Interviewer: The target is a bacterial NlpC/P60 domain-containing protein: MSFDLYIENAITWAKARVNSPEYAFKCLAFVEDAYEESNNVEIFGGSTAKESADEYNASENAGFPPPGAFVFYDASGTLFNEYKNYGHVGLHIGDGDVVHAWDRIRIDNYLELENLSSAPGWTNPKYIGWAPVERIFAGYRKK

The starting design is an 81-residue minibinder: MLEFDMFGFRFVVRPLEEPDPETGLTLYEIRITDPDGNVYLATDEIPDPFQVLFRLGAYASSRAFYRLLEEHGIEPVREED

This is the structural model for those sequences.
């Protein structure tokens, strides 16, 4: 099965929202909605960006992502006196460009994204690797 | 003071007047109201209140928020407490 149309729709959906604060810091929800809302599907992953990276085995793909891949980062900080890796995630739209939800929807190069400054007490994002659309869509449902 | 909604939960983060006597850092009260109107109160030492929003945003949805509260011993406030 080809996912090319699903990828094209997700990328178009995400790019249309560049500079919007609607998904401020909702990095995982944004990329999931890019696929789900644009294609009327439901996809499944972890509860946080880091849990999704682990579930999709993103660390096995540490190199240059294919278009439409989720690209994952370690990103840690403290909440309720517990230091934890919450992760960060974006959608690769081609040529190393990642659309992702920071304080607003941004496009950053997948490695230069590591240079974004987090809030005090957070680590900067550290690239883990990517998950292909075939893995992201494992078990998906059409609506 | 910072107020925001996240996945159907309402958050109000405000500084307390007295810093943590052991660290000297500002203590914040985090008031959390769930979709049913239950109120939870927590305190946290954070560099600024925006970090609450920033950290919670990494979740896909509110499904894990009750587990998060339980894991940190944050229980609903009874009545006028």
């Amino acid at each position: 099965m080809s996912f090319d149309l699903y990828i094209e729709n997700a990328i178009t959906w995400a790019k249309a929202r560049v500079n919007s604060p609607e998904y401020a810091f909702k990095c995982l929800a944004f990329v999931e909605d890019a696929y789900e809302e644009s294609n009327n599907v439901e996809i499944f992953g972890g509860s946080t960006a880091k849990e999704s990276a682990d579930e999709y085995n993103a660390s096995e793909n540490a190199g240059f992502p294919p278009p439409g891949a989720f690209v994952f980062y370690d990103a840690s900080g403290t909440l309720f006196n517990e230091y934890k890796n919450y992760g960060h995630v974006g959608l690769h739209i081609g040529d190393g460009d990642v659309v992702h939800a920071w304080d607003r929807i941004r496009i950053d190069n997948y490695l230069e994204l590591e240079n974004l400054s987090s809030a005090p007490g957070w680590t900067n994002p550290k690239y883990i690797g990517w998950a292909p659309v075939e893995r992201i869509f494992a078990g998906y449902r059409k609506k | 003071m910072l107020e925001f909604d996240m996945f159907g939960f309402r958050f109000v983060v405000r500084p307390l007047e007295e810093p943590d006597p052991e660290t000297g850092l500002t203590l914040y009260e985090i008031r959390i109201t769930d979709p049913d109107g239950n109120v939870y109160l927590a305190t946290d030492e954070i560099p600024d209140p925006f970090q609450v929003l920033f950290r919670l945003g990494a979740y896909a949805s509110s499904r894990a928020f009750y587990r998060l509260l339980e894991e940190h011993g944050i229980e609903p406030v009874r009545e006028e407490d």

Where do they meet?

Designer: The binder's first helix lies against target Phe25, Leu79, Tyr86 and Trp122, while its strands and second helix surround target Phe80. Structures and binding effects alike are computed, not measured. Mutations are always in the binder, and the residues they touch are the target's.

Interviewer: In the strands, Met6 touches Lys26 and Asp44 hydrogen-bonds to the Phe80 and Asn81 backbone; helical Leu53 meets Phe25. What follows from M6Y, D44E and L53S together?

Designer: Reduced predicted binding. No reliable complex emerges, and no single mutation can be blamed.

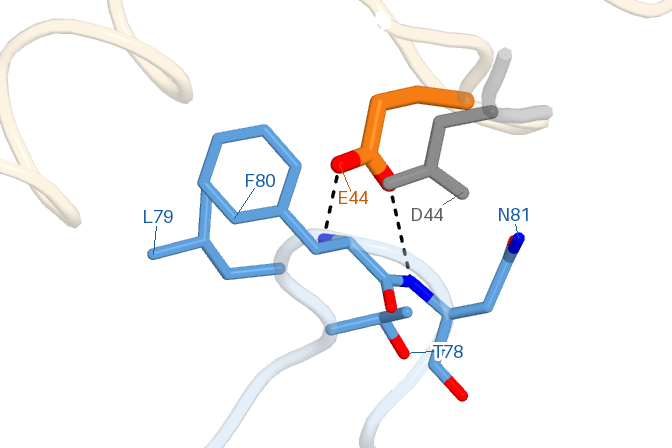
D44E near target Phe80 and Asn81, with the old side chain gray, the new one orange and target residues blue. Here and below, any dashes link polar atoms that lie close in one sampled model; the discussion ignores those that don't recur across predictions.

Interviewer: Arg55, in the first helix, lies along Leu79, Tyr86 and Trp122; Leu68, in the second, touches Phe80. Before I order D44W, R55K and L68M together, do they hurt?

Designer: Yes, predicted binding suffers, and the pose is uncertain. Tryptophan cannot reproduce aspartate's hydrogen bonding, which may contribute.

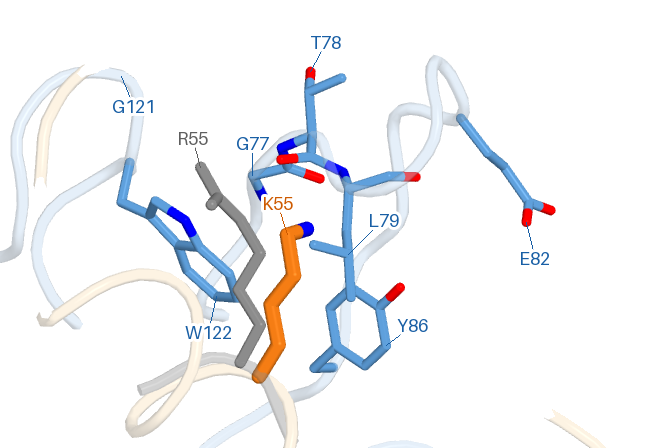
R55K near target Leu79, Tyr86 and Trp122.

Interviewer: Ala58 ends the first helix, touching Tyr86 and pairing backbones with Ala49. How does A58T compare with the start?

Designer: It probably outperforms it, and becomes the current lead. Threonine keeps both contacts and reaches Cys27, perhaps filling spare room. Binder Glu45 also gains a backbone bond to Asn81.

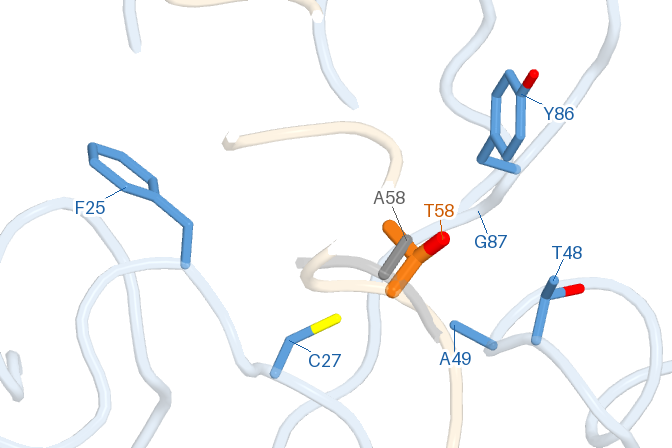
A58T near target Cys27, Ala49 and Tyr86.

Interviewer: Gln51, in that helix, touches Trp122 and hydrogen-bonds to Pro120's backbone. Rate Q51E: helps, hurts or neutral?

Designer: Hurts badly, by prediction, leaving no dependable pose. Glutamate loses the amide donor and adds charge near binder Glu45 and Asp48, which may be costly in this setting.

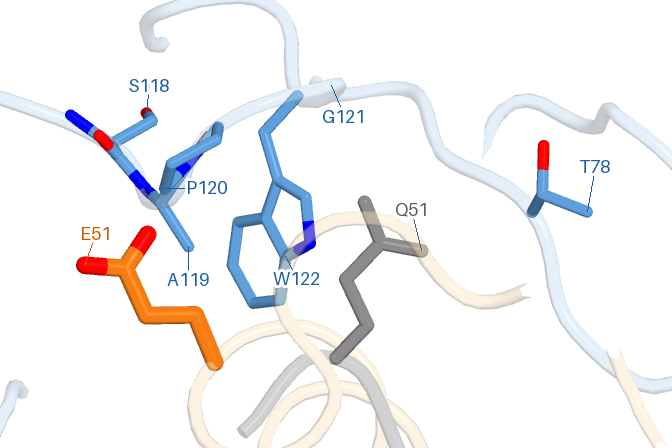
Q51E overlaid on the earlier pose, near target Pro120 and Trp122.

Interviewer: In the loops, Pro47 grazes Pro120 and Gly121, while Ala60 touches Leu28 and pairs backbones with Ser47. Are P47E, Q51E and A60S together likely to hurt?

Designer: Yes, they likely hurt greatly, with no convincing placement. Q51E alone does similarly, so this says little about the other two.

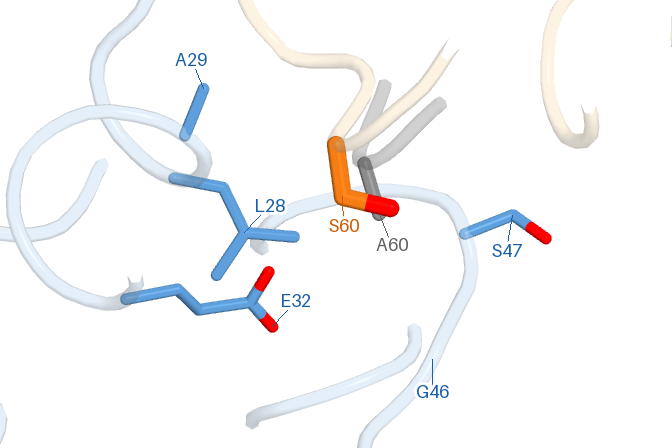
A60S near target Leu28 and Ser47.

Interviewer: Arg55 now bonds to Ser76's backbone and touches Gly77, Leu79, Tyr86 and Trp122. Would R55A hurt the grip?

Designer: No, it should improve it greatly, and this becomes the current lead. Alanine retains Leu79, Tyr86 and Trp122, while binder Phe54 regains Ser118 and Leu69 reaches Phe80. I infer that this largely hydrophobic patch suits a small side chain better than a long, charged one.

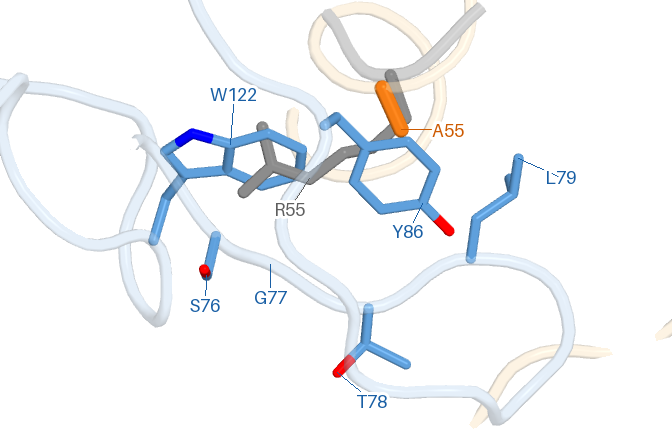
R55A near target Leu79, Tyr86 and Trp122.

Interviewer: Helical Phe54 sits among Phe25, Trp102 and Trp122; loop residue Tyr59 touches Thr48 and Tyr86. Summarise the effect of D44E, F54R and Y59F together.

Designer: Reduced computed binding. All three keep their contacts, and Arg54 adds a hydrogen bond to Ser118, but contacts with Asn81, Thr78 and Leu28 are lost elsewhere. Placing a charge among aromatic rings is one plausible cost.

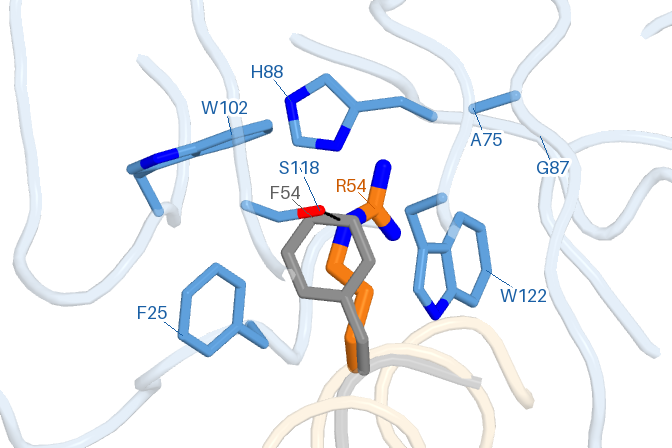
F54R near target Phe25, Trp102, Ser118 and Trp122.

Interviewer: Besides its bonds to the target backbone, Asp44 now touches Leu79 and Phe80. Before I order D44T, does it hurt?

Designer: No, it is predicted to be essentially neutral, so Asp44 stays. Threonine loses Leu79 but keeps the bonds to Phe80 and Asn81, suggesting the negative charge is dispensable.

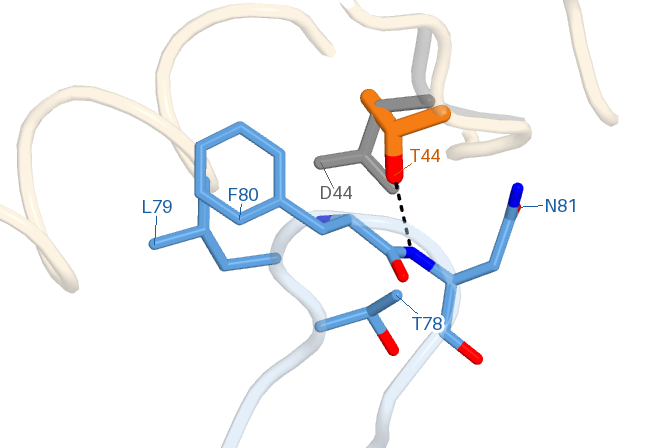
D44T near target Leu79, Phe80 and Asn81.

Interviewer: Glu45's strand backbone binds Asn81, loop residue Asp48 touches Pro120, and Gln51 now bonds to the Thr78, Pro120 and Gly121 backbone. Evaluate E45L, D48S and Q51E together.

Designer: This mutant probably outperforms the current lead, and replaces it. Leu45 and Ser48 preserve the old contacts; Glu51 keeps the Thr78 bond and trades the others for one to Trp122. Removing two nearby acids, or the earlier loss of Arg55, may explain why glutamate now fits, though no mutation earns individual credit.

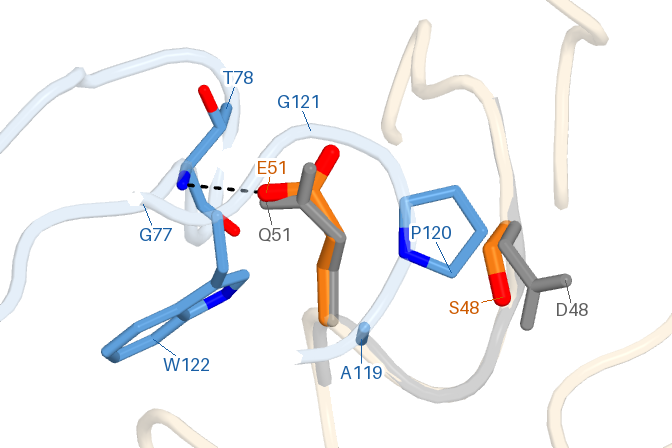
Q51E and D48S near target Thr78, Pro120 and Trp122.

Interviewer: Ile32, on the third strand, rests against Phe80. Does I32K help, hurt or neither?

Designer: It hurts severely in the model, and no trustworthy pose remains. Lysine probably brings an unpaired charge into the hydrophobic pocket holding Phe80.

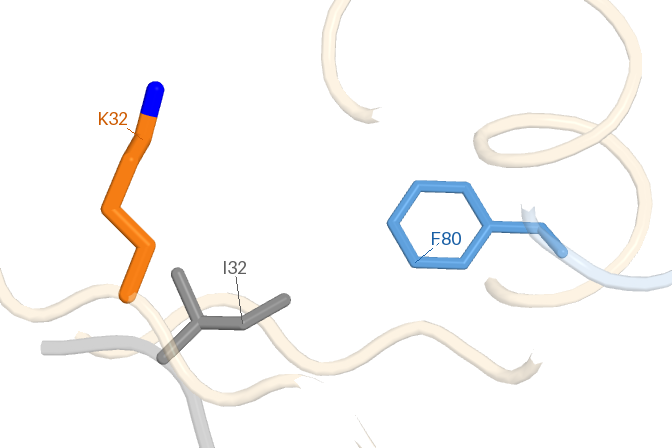
I32K overlaid on the earlier pose, near target Phe80.

Interviewer: Ile74 meets Phe80 from a loop. Could you tell me whether I74A is likely to hurt?

Designer: Yes, it likely hurts a lot, and the binder's placement becomes uncertain. Alanine presumably leaves a gap beside the ring, so the pocket seems to need bulk too.

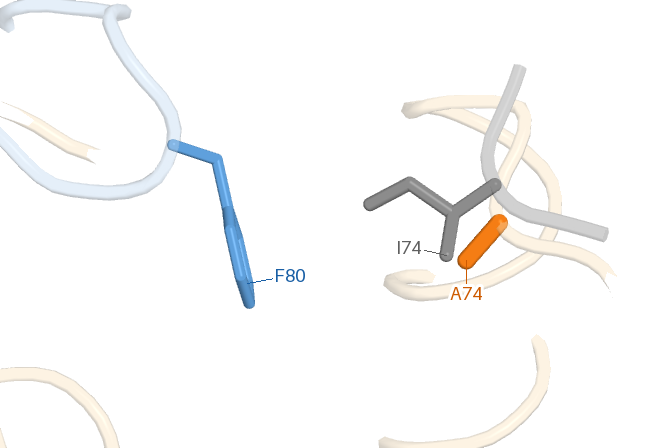
I74A near target Phe80.

Interviewer: Phe54 contacts Phe25, Trp102, Ser118, Ala119 and Trp122. Would F54P weaken the grip?

Designer: Yes, the model weakens it sharply. Proline retains only Phe25 and Trp122, and binder Glu51 loses its Trp122 bond. It probably underfills the aromatic pocket and may distort the helix.

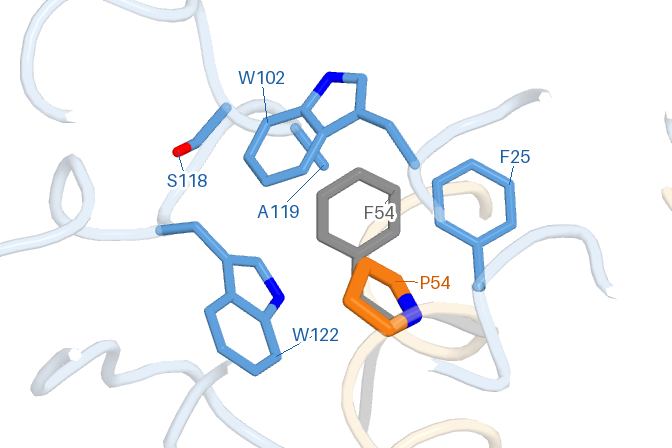
F54P near target Phe25, Trp102 and Trp122.

Interviewer: Asp44 still binds the Phe80 and Asn81 backbone, Ser48 touches Pro120, and Ala60 touches Leu28. What follows from D44E, S48D and A60G?

Designer: Reduced predicted binding. Glu44 adds a bond to Leu79's backbone and Asp48 keeps Pro120, but Gly60 loses Leu28 and binder Val52 loses Leu79. Lost packing or the acid restored near Glu51 could be responsible.

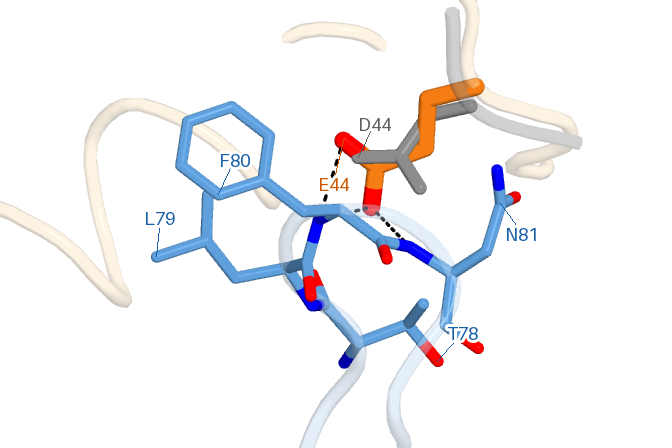
D44E near target Leu79, Phe80 and Asn81.

Interviewer: Along the first helix, Phe50 brushes Ala119, Val52 touches Leu79, and Thr58 meets Ala49 and Tyr86. Before I order F50M, V52A and T58V together, do they hurt?

Designer: Yes, predicted binding suffers heavily, without a credible pose. The helix loses an aromatic ring, some bulk and a hydroxyl at once, so the cause is unresolved.

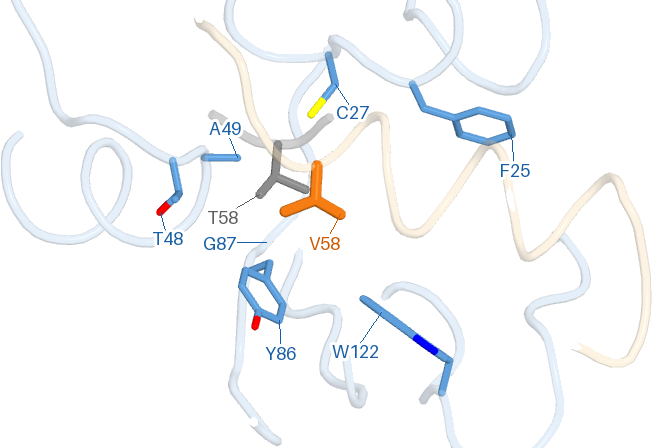
T58V near target Ala49 and Tyr86.

Interviewer: Ala55 faces Leu79, Tyr86 and Trp122, while Asp44 and second-helix Leu69 flank Phe80. How do D44M, A55I and L69W together compare with the current lead?

Designer: They probably underperform it by far, with no well-defined complex. Methionine forfeits side-chain hydrogen bonding, and the other two may overcrowd their sites.

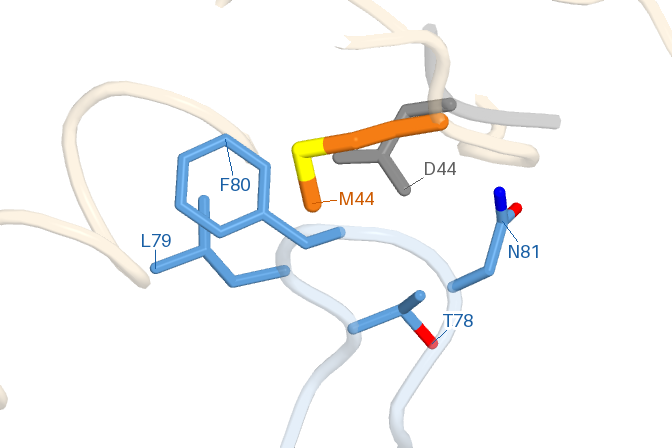
D44M overlaid on the earlier pose, near target Phe80 and Asn81.

Interviewer: Leu53 leans on Phe25 from the first helix. How do you rate L53M?

Designer: Neutral in the prediction, so Leu53 stays. Methionine, similarly hydrophobic, keeps Phe25, although binder Phe54 loses Trp102.

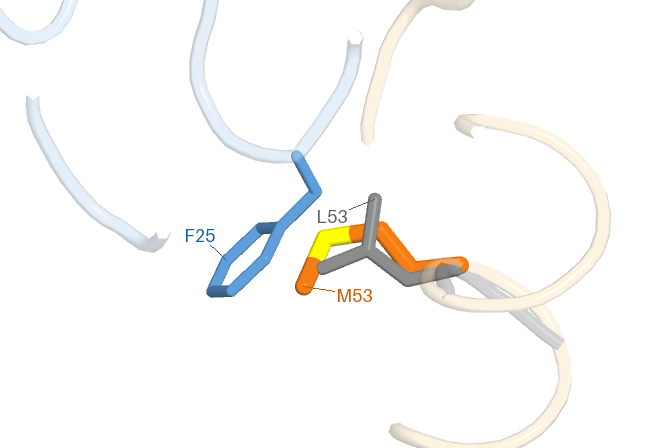
L53M near target Phe25.

Interviewer: Pro47 now sits against Pro120 and Gly121. Is P47E likely to hurt?

Designer: No, the interaction probably stays the same, and Pro47 is retained. Glutamate keeps both contacts, though binder Glu51 loses its Trp122 bond. This loop position may be exposed enough to tolerate charge.

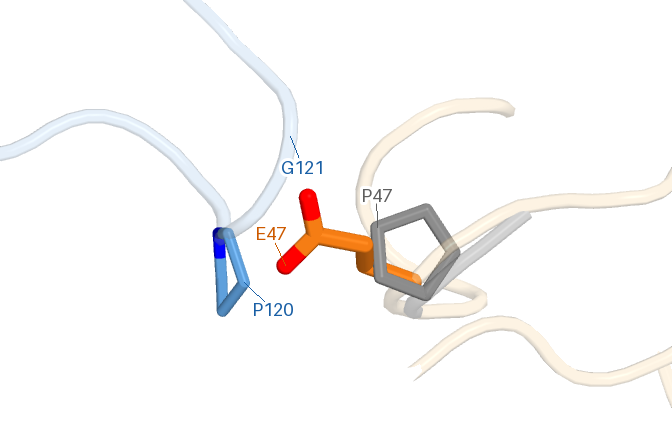
P47E near target Pro120 and Gly121.

Interviewer: Which design is best overall?

Designer: The one carrying E45L, D48S, Q51E, R55A and A58T, with a confidently modelled interface and far better predicted binding than the start: MLEFDMFGFRFVVRPLEEPDPETGLTLYEIRITDPDGNVYLATDLIPSPFEVLFALGTYASSRAFYRLLEEHGIEPVREED

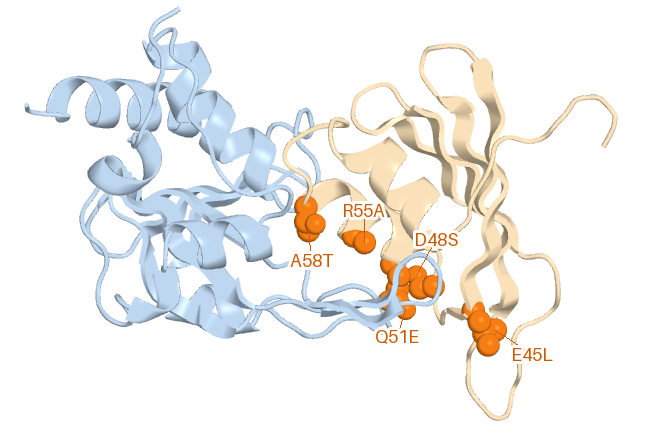
The final complex, with the target pale blue, the binder pale orange and side chains differing from the start as orange spheres.

Interviewer: What does this target want from a binder?

Designer: The predictions favor a hydrophobic pocket around target Phe80, including binder Ile32, Leu68, Leu69 and Ile74, with a hydrogen-bonding aspartate or threonine at position 44. On the first helix, they favor aromatic Phe54 among the target's rings, small Ala55 against Leu79, Tyr86 and Trp122, Thr58 beside Tyr86, and leucine or methionine at 53. Glu51 is favored only in the company of Leu45, Ser48 and Ala55. They argue against charge or lost bulk in the Phe80 pocket, proline at 54 and arginine at 55.